A phenylalanine on an exposed strand lies at the heart of this site on translation initiation factor IF-3 from Bacillota, the target of a 63-residue minibinder.

Target sequence: MVIGPDGNNLGRMSSRAANELAASYSLDLFCVAPNANPPVCKILNYGKYRFEKQKSERAQRKNAKATQLKEIQLHISIGEHDLRTKAKQSVKFLEDGDKVNIRVVLKGREMAHQDLGEELLKRFVGVLAESTPISIERPPFWEGKVYSSIVSKKKK

Starting binder: PRIYYPEGMSPELGQRIVDLLIAENGFDIANLTDEQRERIRAKLEPRDRATFDEFIDILLLPQ

Predicted structure:
């Protein structure tokens, strides 16, 4: 069974006749279901098929990465330079359309100083807000030794 | 002119799709309605529906 360049069913024909018909169009024969009874082939430009297939695959990969949740981990001992570096990384994630889960993790004895964890998260969010408008998706909260919040870029 | 073959379609699925299309409207791809396409799609296992959609899209690929 042969499908023409315009999608019309041209009926059954031999593989030789189908290939000769494709040649008359200066096109190729693409057998979509070669093992079926009847076999199904399409007369098409193979280069165009490859281009459209690659374009479709790129669009699928782009959609699969349209929105992700990124994690940034901070410790209360972080230095100013490292804080700024993580802030720049977070701004990039936000500007790419991703959400950022900011996690301040306390170690052992640091649990006595939850106020420092809360201050660090507030400071980090403030630094992000200087670079890009942000929205708080989830207010900060404690879960065990982790103080975390989810932020995103403020939508228009 | 050259003859090309797809990668990845199982012979069993290919035969099932062909049989369903013949039964639906005599394999008239150019005039396949959205309702007819969806009826066939619903008869396939969920995992096979993307393969069916690709099969149809190849046959309808404009030249």
């Amino acid at each position: 069974m042969v499908i023409g360049p315009d999608g019309n069913n041209l009926g059954r024909m031999s593989s030789r006749a189908a290939n000769e018909l494709a040649a008359s169009y200066s096109l190729d024969l693409f057998c979509v279901a070669p093992n079926a009874n009847p076999p199904v082939c399409k007369i098409l430009n193979y280069g165009k098929y490859r281009f459209e297939k690659q374009k479709s695959e790129r669009a699928q990969r782009k959609n699969a990465k349209a929105t992700q949740l990124k994690e940034i981990q901070l410790h209360i001992s972080i230095g100013e330079h490292d804080l700024r570096t993580k802030a720049k990384q977070s701004v990039k994630f936000l500007e790419d359309g991703d959400k950022v889960n900011i996690r301040v993790v306390l170690k052992g004895r640091e649990m006595a100083h939850q106020d420092l964890g809360e201050e660090l998260l507030k400071r980090f969010v403030g630094v992000l807000a200087e670079s890009t408008p942000i929205s708080i998706e989830r207010p900060p909260f404690w879960e065990g030794k982790v103080y975390s919040s989810i932020v995103s870029k403020k939508k228009k | 002119p050259r003859i090309y073959y797809p990668e990845g379609m199982s012979p069993e699925l290919g035969q099932r799709i062909v049989d369903l299309l013949i039964a639906e409207n005599g394999f008239d791809i150019a005039n396949l309605t959205d309702e007819q396409r969806e009826r066939i799609r619903a008869k396939l296992e969920p995992r096979d529906r993307a393969t069916f959609d690709e099969f149809i899209d190849i046959l309808l690929l404009p030249q």

All structures and outcomes here are a model's predictions, not laboratory measurements. Initially, a binder strand pairs with target Leu29 and Cys31, on either side of that phenylalanine, Phe30, while helices and loops cover the neighbouring surface. Each trial modifies the best design so far and is compared with it. Residues belong to the binder unless marked as the target's.

What does p.Arg2Ile + p.Tyr4Leu + p.Ile58Asp do? It is predicted to be strongly deleterious. The model cannot place this variant reliably, so only the old contacts offer clues. Tyr4 and Ile58 both rest against target Phe30, and aspartate would bring a charge to that nonpolar patch.

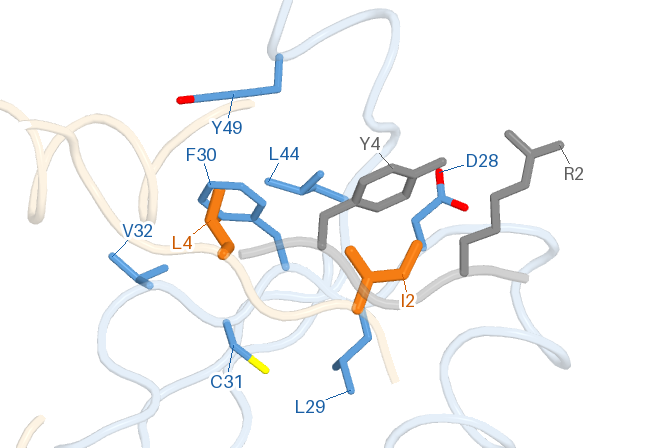
Binder p.Tyr4Leu + p.Arg2Ile overlaid on the earlier pose, with old side chains gray, new ones orange, and target residues, including Asp28 and Phe30, blue. Dashes in these pictures mark polar contacts in a single prediction; the discussion ignores those that don't recur across predictions.

How does p.Met9Asp + p.Ala30Arg + p.Ile58Tyr fare? The variant is less likely to bind, by the model, and its placement is uncertain. Met9 and Ala30 only graze the target, whereas helical Ile58 fits against target Phe30, Val32 and Tyr49, where tyrosine may be too bulky.

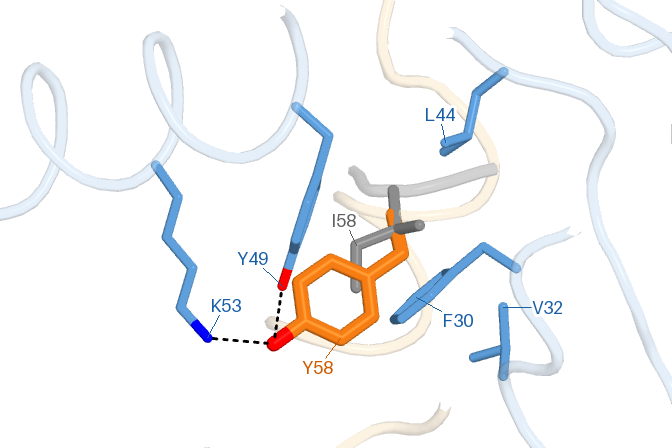
Binder p.Ile58Tyr with target Phe30, Val32 and Tyr49.

What about p.Pro1Leu + p.Arg2Lys + p.Ile29Asn? It is predicted to be deleterious, with no dependable complex. Pro1 originally touches target Ala23, and Arg2 makes backbone hydrogen bonds that lysine could also make, so the contacts give no clear explanation.

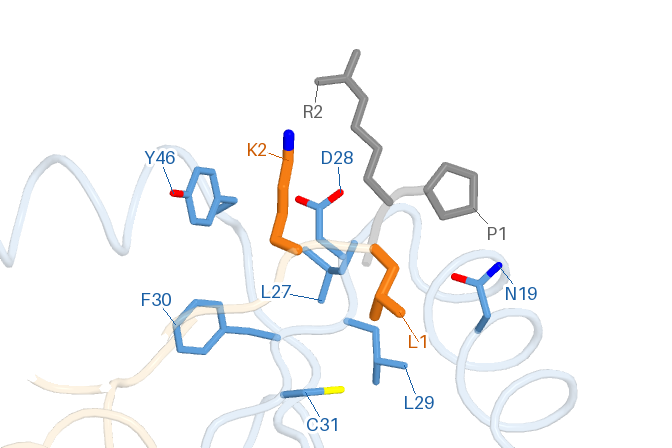
Binder p.Arg2Lys + p.Pro1Leu overlaid on the earlier pose, near target Asp28 and Leu29.

What follows from p.Tyr4Ile + p.Gln15Leu + p.Leu59Ile? Binding becomes far less likely, by the model, and the new contacts are unresolved. Possible costs include losing the ring against target Phe30 and Tyr46, and the Gln15 amide that bonds to the backbone of target Asn37.

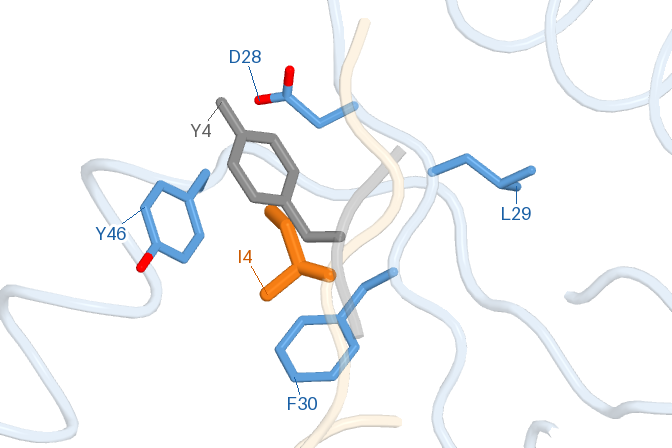
Binder p.Tyr4Ile with target Asp28, Phe30 and Tyr46.

How does p.Ile3Phe + p.Gly14Asn + p.Gln63Met compare? It is predicted to be deleterious and lacks a reliable pose. Methionine cannot reproduce the terminal glutamine's hydrogen bond to the backbone of target Asn45, although the larger side chains at positions 3 and 14 could also matter.

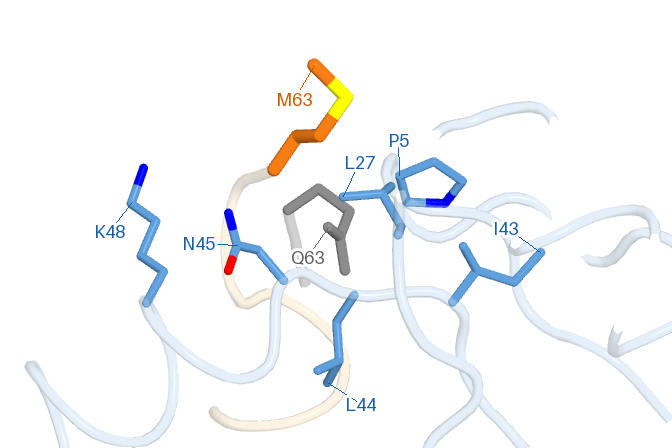
Binder p.Gln63Met with target Pro5, Leu44 and Asn45.

What happens with p.Pro1Gly + p.Tyr5Pro + p.Phe27Gly? The model finds binding less likely and settles on no clear arrangement. Gly27 removes the loop's aromatic ring that covers target Met1, Ile3 and Val40, while Pro5 may distort the pairing strand.

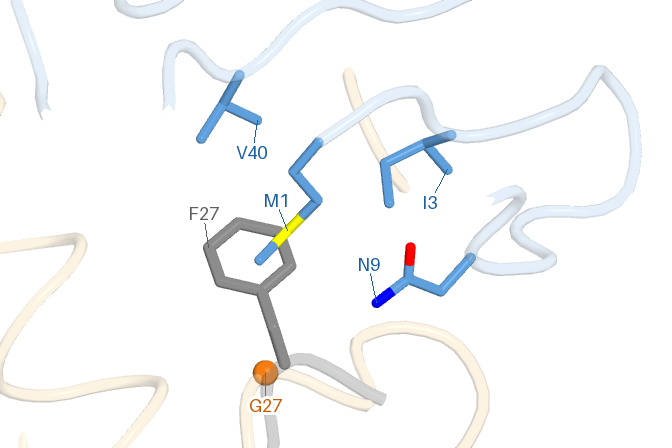
Binder p.Phe27Gly with target Met1, Ile3 and Val40.

Where does p.Tyr4Leu + p.Gln15Lys + p.Ile29Ala lead? This trial is predicted to be deleterious. Leu4 still meets target Phe30 but leaves target Asp28 and Tyr46, and Arg2 switches its backbone pairing from target Leu29 to Cys31, suggesting a slipped strand. Lys15 also loses glutamine's bond to target Asn37.

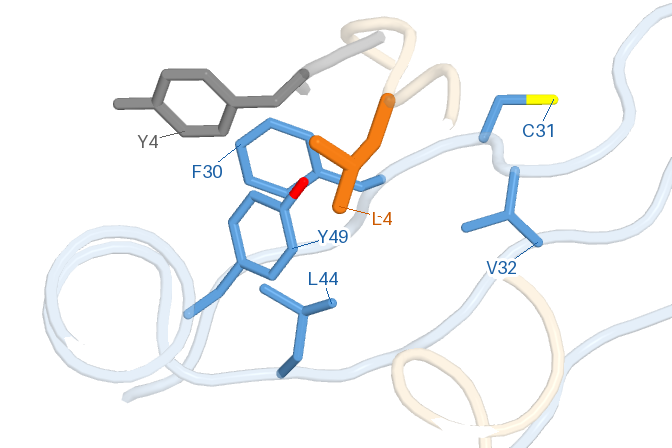
Binder p.Tyr4Leu near target Phe30 and Tyr49, with the old binder overlaid on the new pose.

What is the effect of p.Ile3Met + p.Phe55Tyr + p.Ile58Asp? The variant is far less likely to bind, by the model, and cannot be positioned with confidence. Phe55 and Ile58 both lie against target Val32, so burying a hydroxyl and a carboxylate there is plausibly costly.

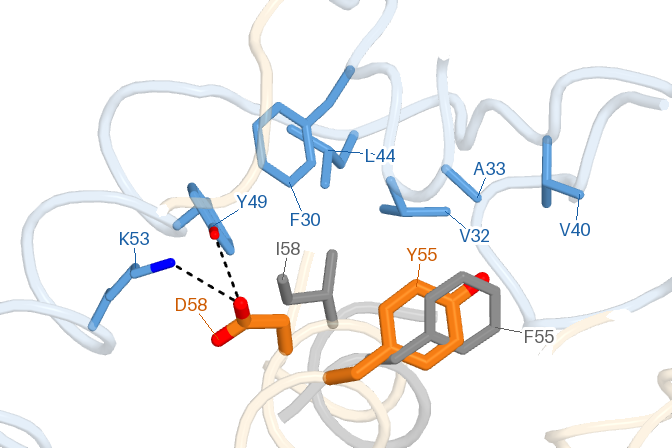
Binder p.Ile58Asp + p.Phe55Tyr with target Phe30, Val32 and Val40.

And p.Ile3Phe + p.Glu54Ala + p.Phe55His? This is predicted to be strongly deleterious, again without a trustworthy pose. Polar histidine may suit target Val32 and Val40 less well than phenylalanine does, though its effect cannot be separated from the other substitutions.

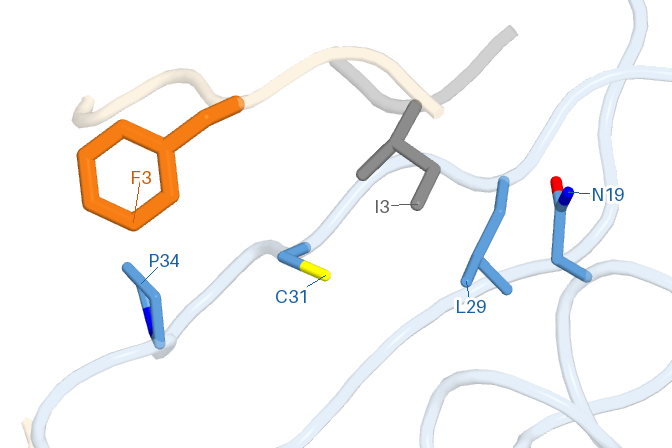
Binder p.Ile3Phe overlaid on the earlier pose, near target Asn19 and Leu29.

What comes of p.Pro6Thr + p.Gln15Trp + p.Gly26Gln? It is predicted to be neutral and is not kept. Unlike proline, Thr6 has a backbone NH, and it pairs with target Cys31. Trp15 bonds to the backbone of target Asn35 instead of Asn37, while Arg2 loses its bond to target Asp28. Gains and losses may cancel.

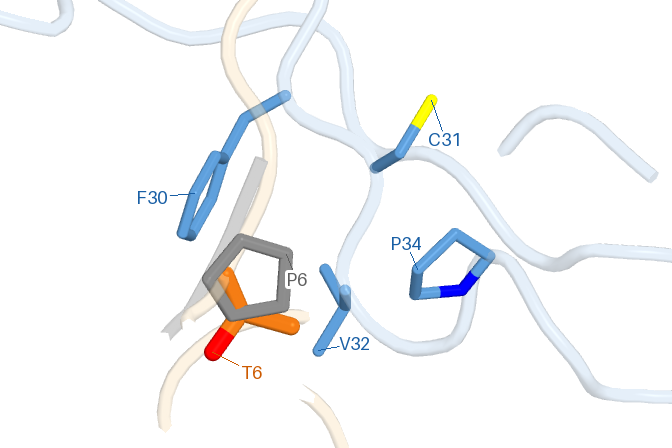
Binder p.Pro6Thr with target Phe30, Cys31 and Val32.

What does the model make of p.Gln15Leu + p.Val18Ile + p.Pro62Ala? It finds the variant far less likely to bind and gives no reliable placement. In the first helix, leucine cannot replace the hydrogen bond from Gln15 to target Asn37, and the larger Ile18 might crowd target Ala36 and Val40.

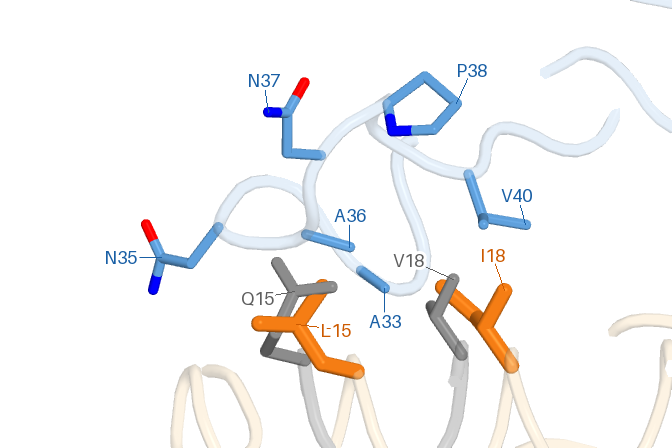
Binder p.Val18Ile + p.Gln15Leu with target Ala36, Asn37 and Val40.

How does the design respond to p.Gln15Pro + p.Ile29Leu + p.Phe55Met? It is less likely to bind, by the model, so the starting design still stands. Binder Leu29 reaches target Ile3, but Met55 gives up target Val40, and Pro15 loses the bond to target Asn37 and may strain its helix.

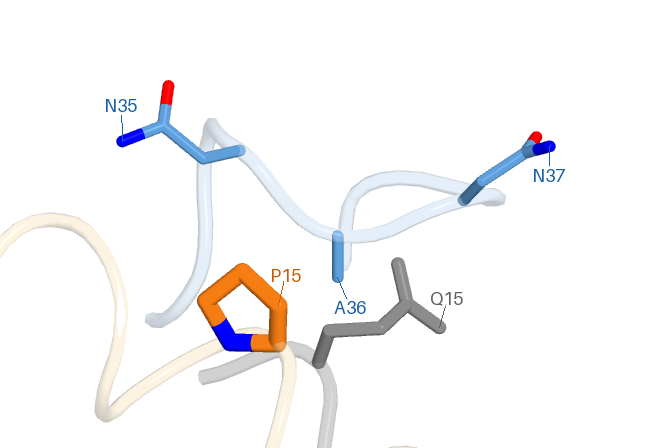
Binder p.Gln15Pro with target Asn35, Ala36 and Asn37.

How does p.Tyr4Phe + p.Pro6Trp + p.Ala30Leu fare? It is predicted to be strongly beneficial, and all three substitutions are carried forward. Phe4 keeps the contacts with target Asp28, Phe30 and Tyr46, suggesting that tyrosine's hydroxyl is dispensable. Just past the strand, Trp6 adds a backbone hydrogen bond with target Cys31 and lies against target Phe30 and Val32. Leu30 only brushes the target loop from Asp6 to Asn8. Thr6 makes the same backbone bond in a neutral trial, so tryptophan's broad ring may contribute too, but no single substitution can be credited.

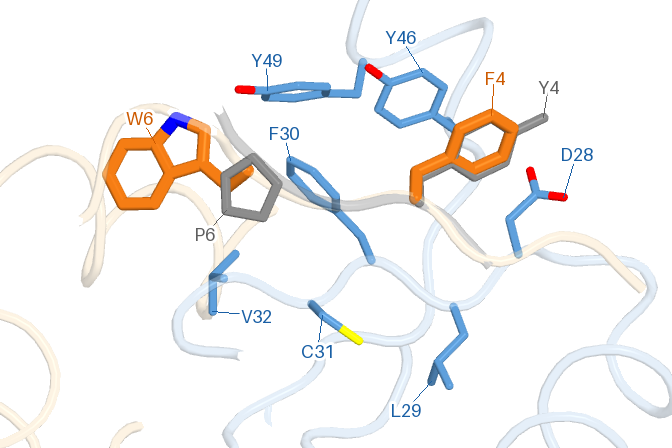
Binder p.Tyr4Phe + p.Pro6Trp with target Phe30, Cys31, Val32 and Tyr46.

What happens with p.Ile3Tyr + p.Tyr5Gln + p.Pro62Lys? The variant is more likely to bind, by the model, and becomes the best design so far. On the strand, Tyr3 keeps target Leu29 and trades target Asn19 for Cys31, while Gln5 retains only target Pro34. In the tail, Lys62 donates a hydrogen bond to the backbone of target Asp6, and Gln63 gains a backbone bond with target Pro5. Arg2 also recovers a bond to target Asp28 lost in the previous trial. Firmer anchoring at both ends of the chain may explain the gain.

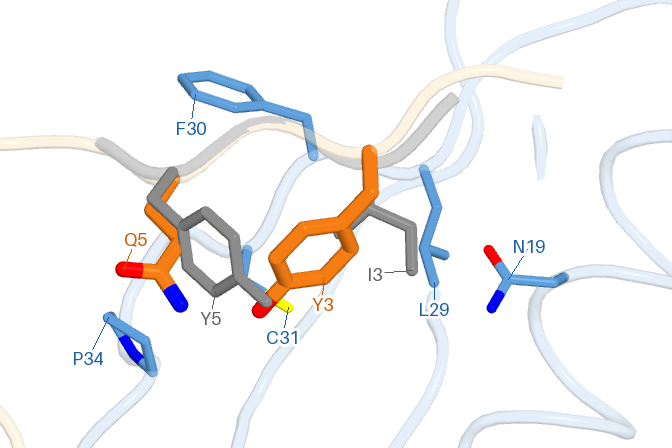
Binder p.Ile3Tyr + p.Tyr5Gln with target Leu29, Cys31 and Pro34.

What about p.Arg2His + p.Pro11Arg + p.Lys43Arg? The set is predicted to be neutral and is not adopted. His2 keeps the backbone bonds to target Asp28 and Leu29 but lacks arginine's salt bridge to that aspartate, which hints that the charge pair is not essential. Arg11 touches target Asn35 as proline does, and position 43 makes no lasting contact with the target.

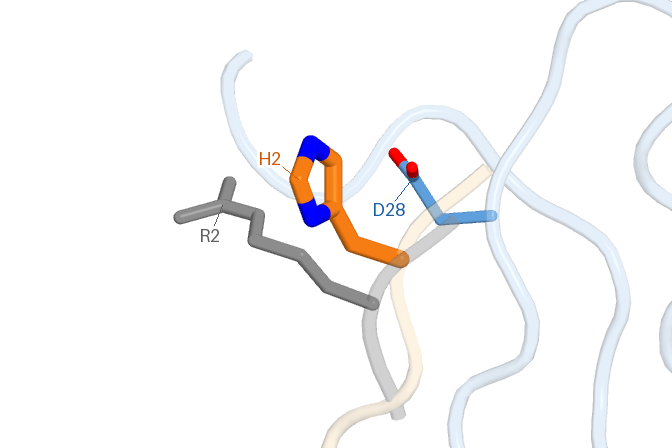
Binder p.Arg2His with target Asp28.

What follows from p.Val18Ala + p.Leu59Phe + p.Leu61Phe? Binding is far less likely, by the model. Both rings touch more of the target, with Phe59 reaching target Cys41 and Phe61 reaching target Leu44, Lys48 and Glu52. However, Ala18 leaves target Ala36, Phe55 leaves target Val40, and Gln63 loses its backbone bond with target Pro5. The added bulk may push neighbouring residues out of place, or the shorter Ala18 may leave a gap.

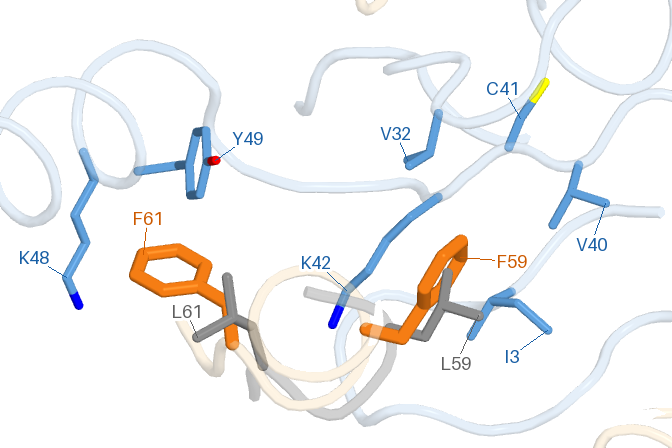
Binder p.Leu59Phe + p.Leu61Phe with target Val40, Cys41, Lys42 and Tyr49.

Where does p.Gln15Leu + p.Leu30Pro + p.Leu60Phe lead? It is predicted to be strongly deleterious. Leu15 still touches target Ala36 but loses both the contact and the hydrogen bond with target Asn37. Pro30 gives up target Gly7, which Leu30 rests on in the best design so far, and Phe60 only grazes target Lys42, as leucine does. Every trial containing Leu15 fares much worse, which points toward the missing hydrogen bond, although the substitution is never tested alone.

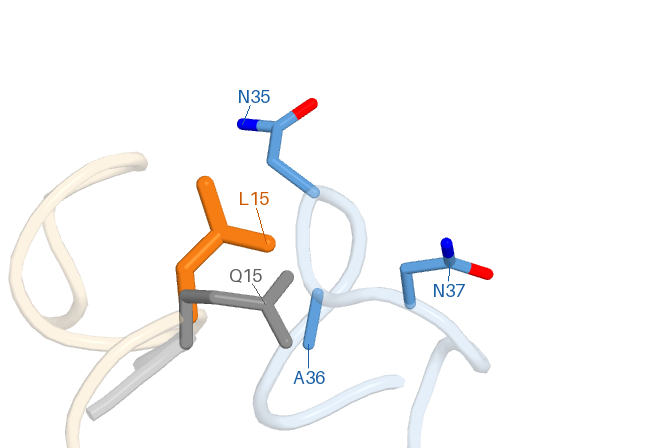
Binder p.Gln15Leu with target Asn35, Ala36 and Asn37.

The best design overall carries p.Ile3Tyr + p.Tyr4Phe + p.Tyr5Gln + p.Pro6Trp + p.Ala30Leu + p.Pro62Lys. It is far more likely to bind than the starting design, by the model, and its interface is predicted with confidence.

Final binder: PRYFQWEGMSPELGQRIVDLLIAENGFDILNLTDEQRERIRAKLEPRDRATFDEFIDILLLKQ

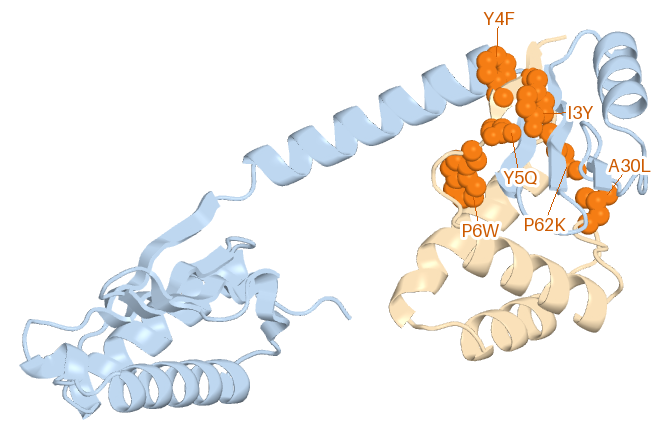
The whole final complex, with the target pale blue, the binder pale orange, and side chains that differ from the start as orange spheres.

What does this target want from a binder? Because substitutions always come in groups, the lesson for each position is an inference. The predictions favor a strand paired with target Leu29 and Cys31, with an aromatic ring at position 4 against target Phe30 and Tyr46. At position 6 they favor tryptophan, which offers both a backbone NH and a broad nonpolar face. Phe27, Phe55, Ile58 and Leu59 supply nonpolar side chains of suitable size for the surface formed by target Ile3, Phe30, Val32 and Val40. Around the rim, the favored designs have hydrogen-bond donors that reach the target backbone: Gln15, Lys62 and Gln63.

The predictions argue against aliphatic replacements at position 4, leucine at 15, loss of the ring at 27, polar or charged groups at 55 and 58, and extra bulk at 59 and 61. They favor added contact when the strand pairing and the nonpolar centre stay intact.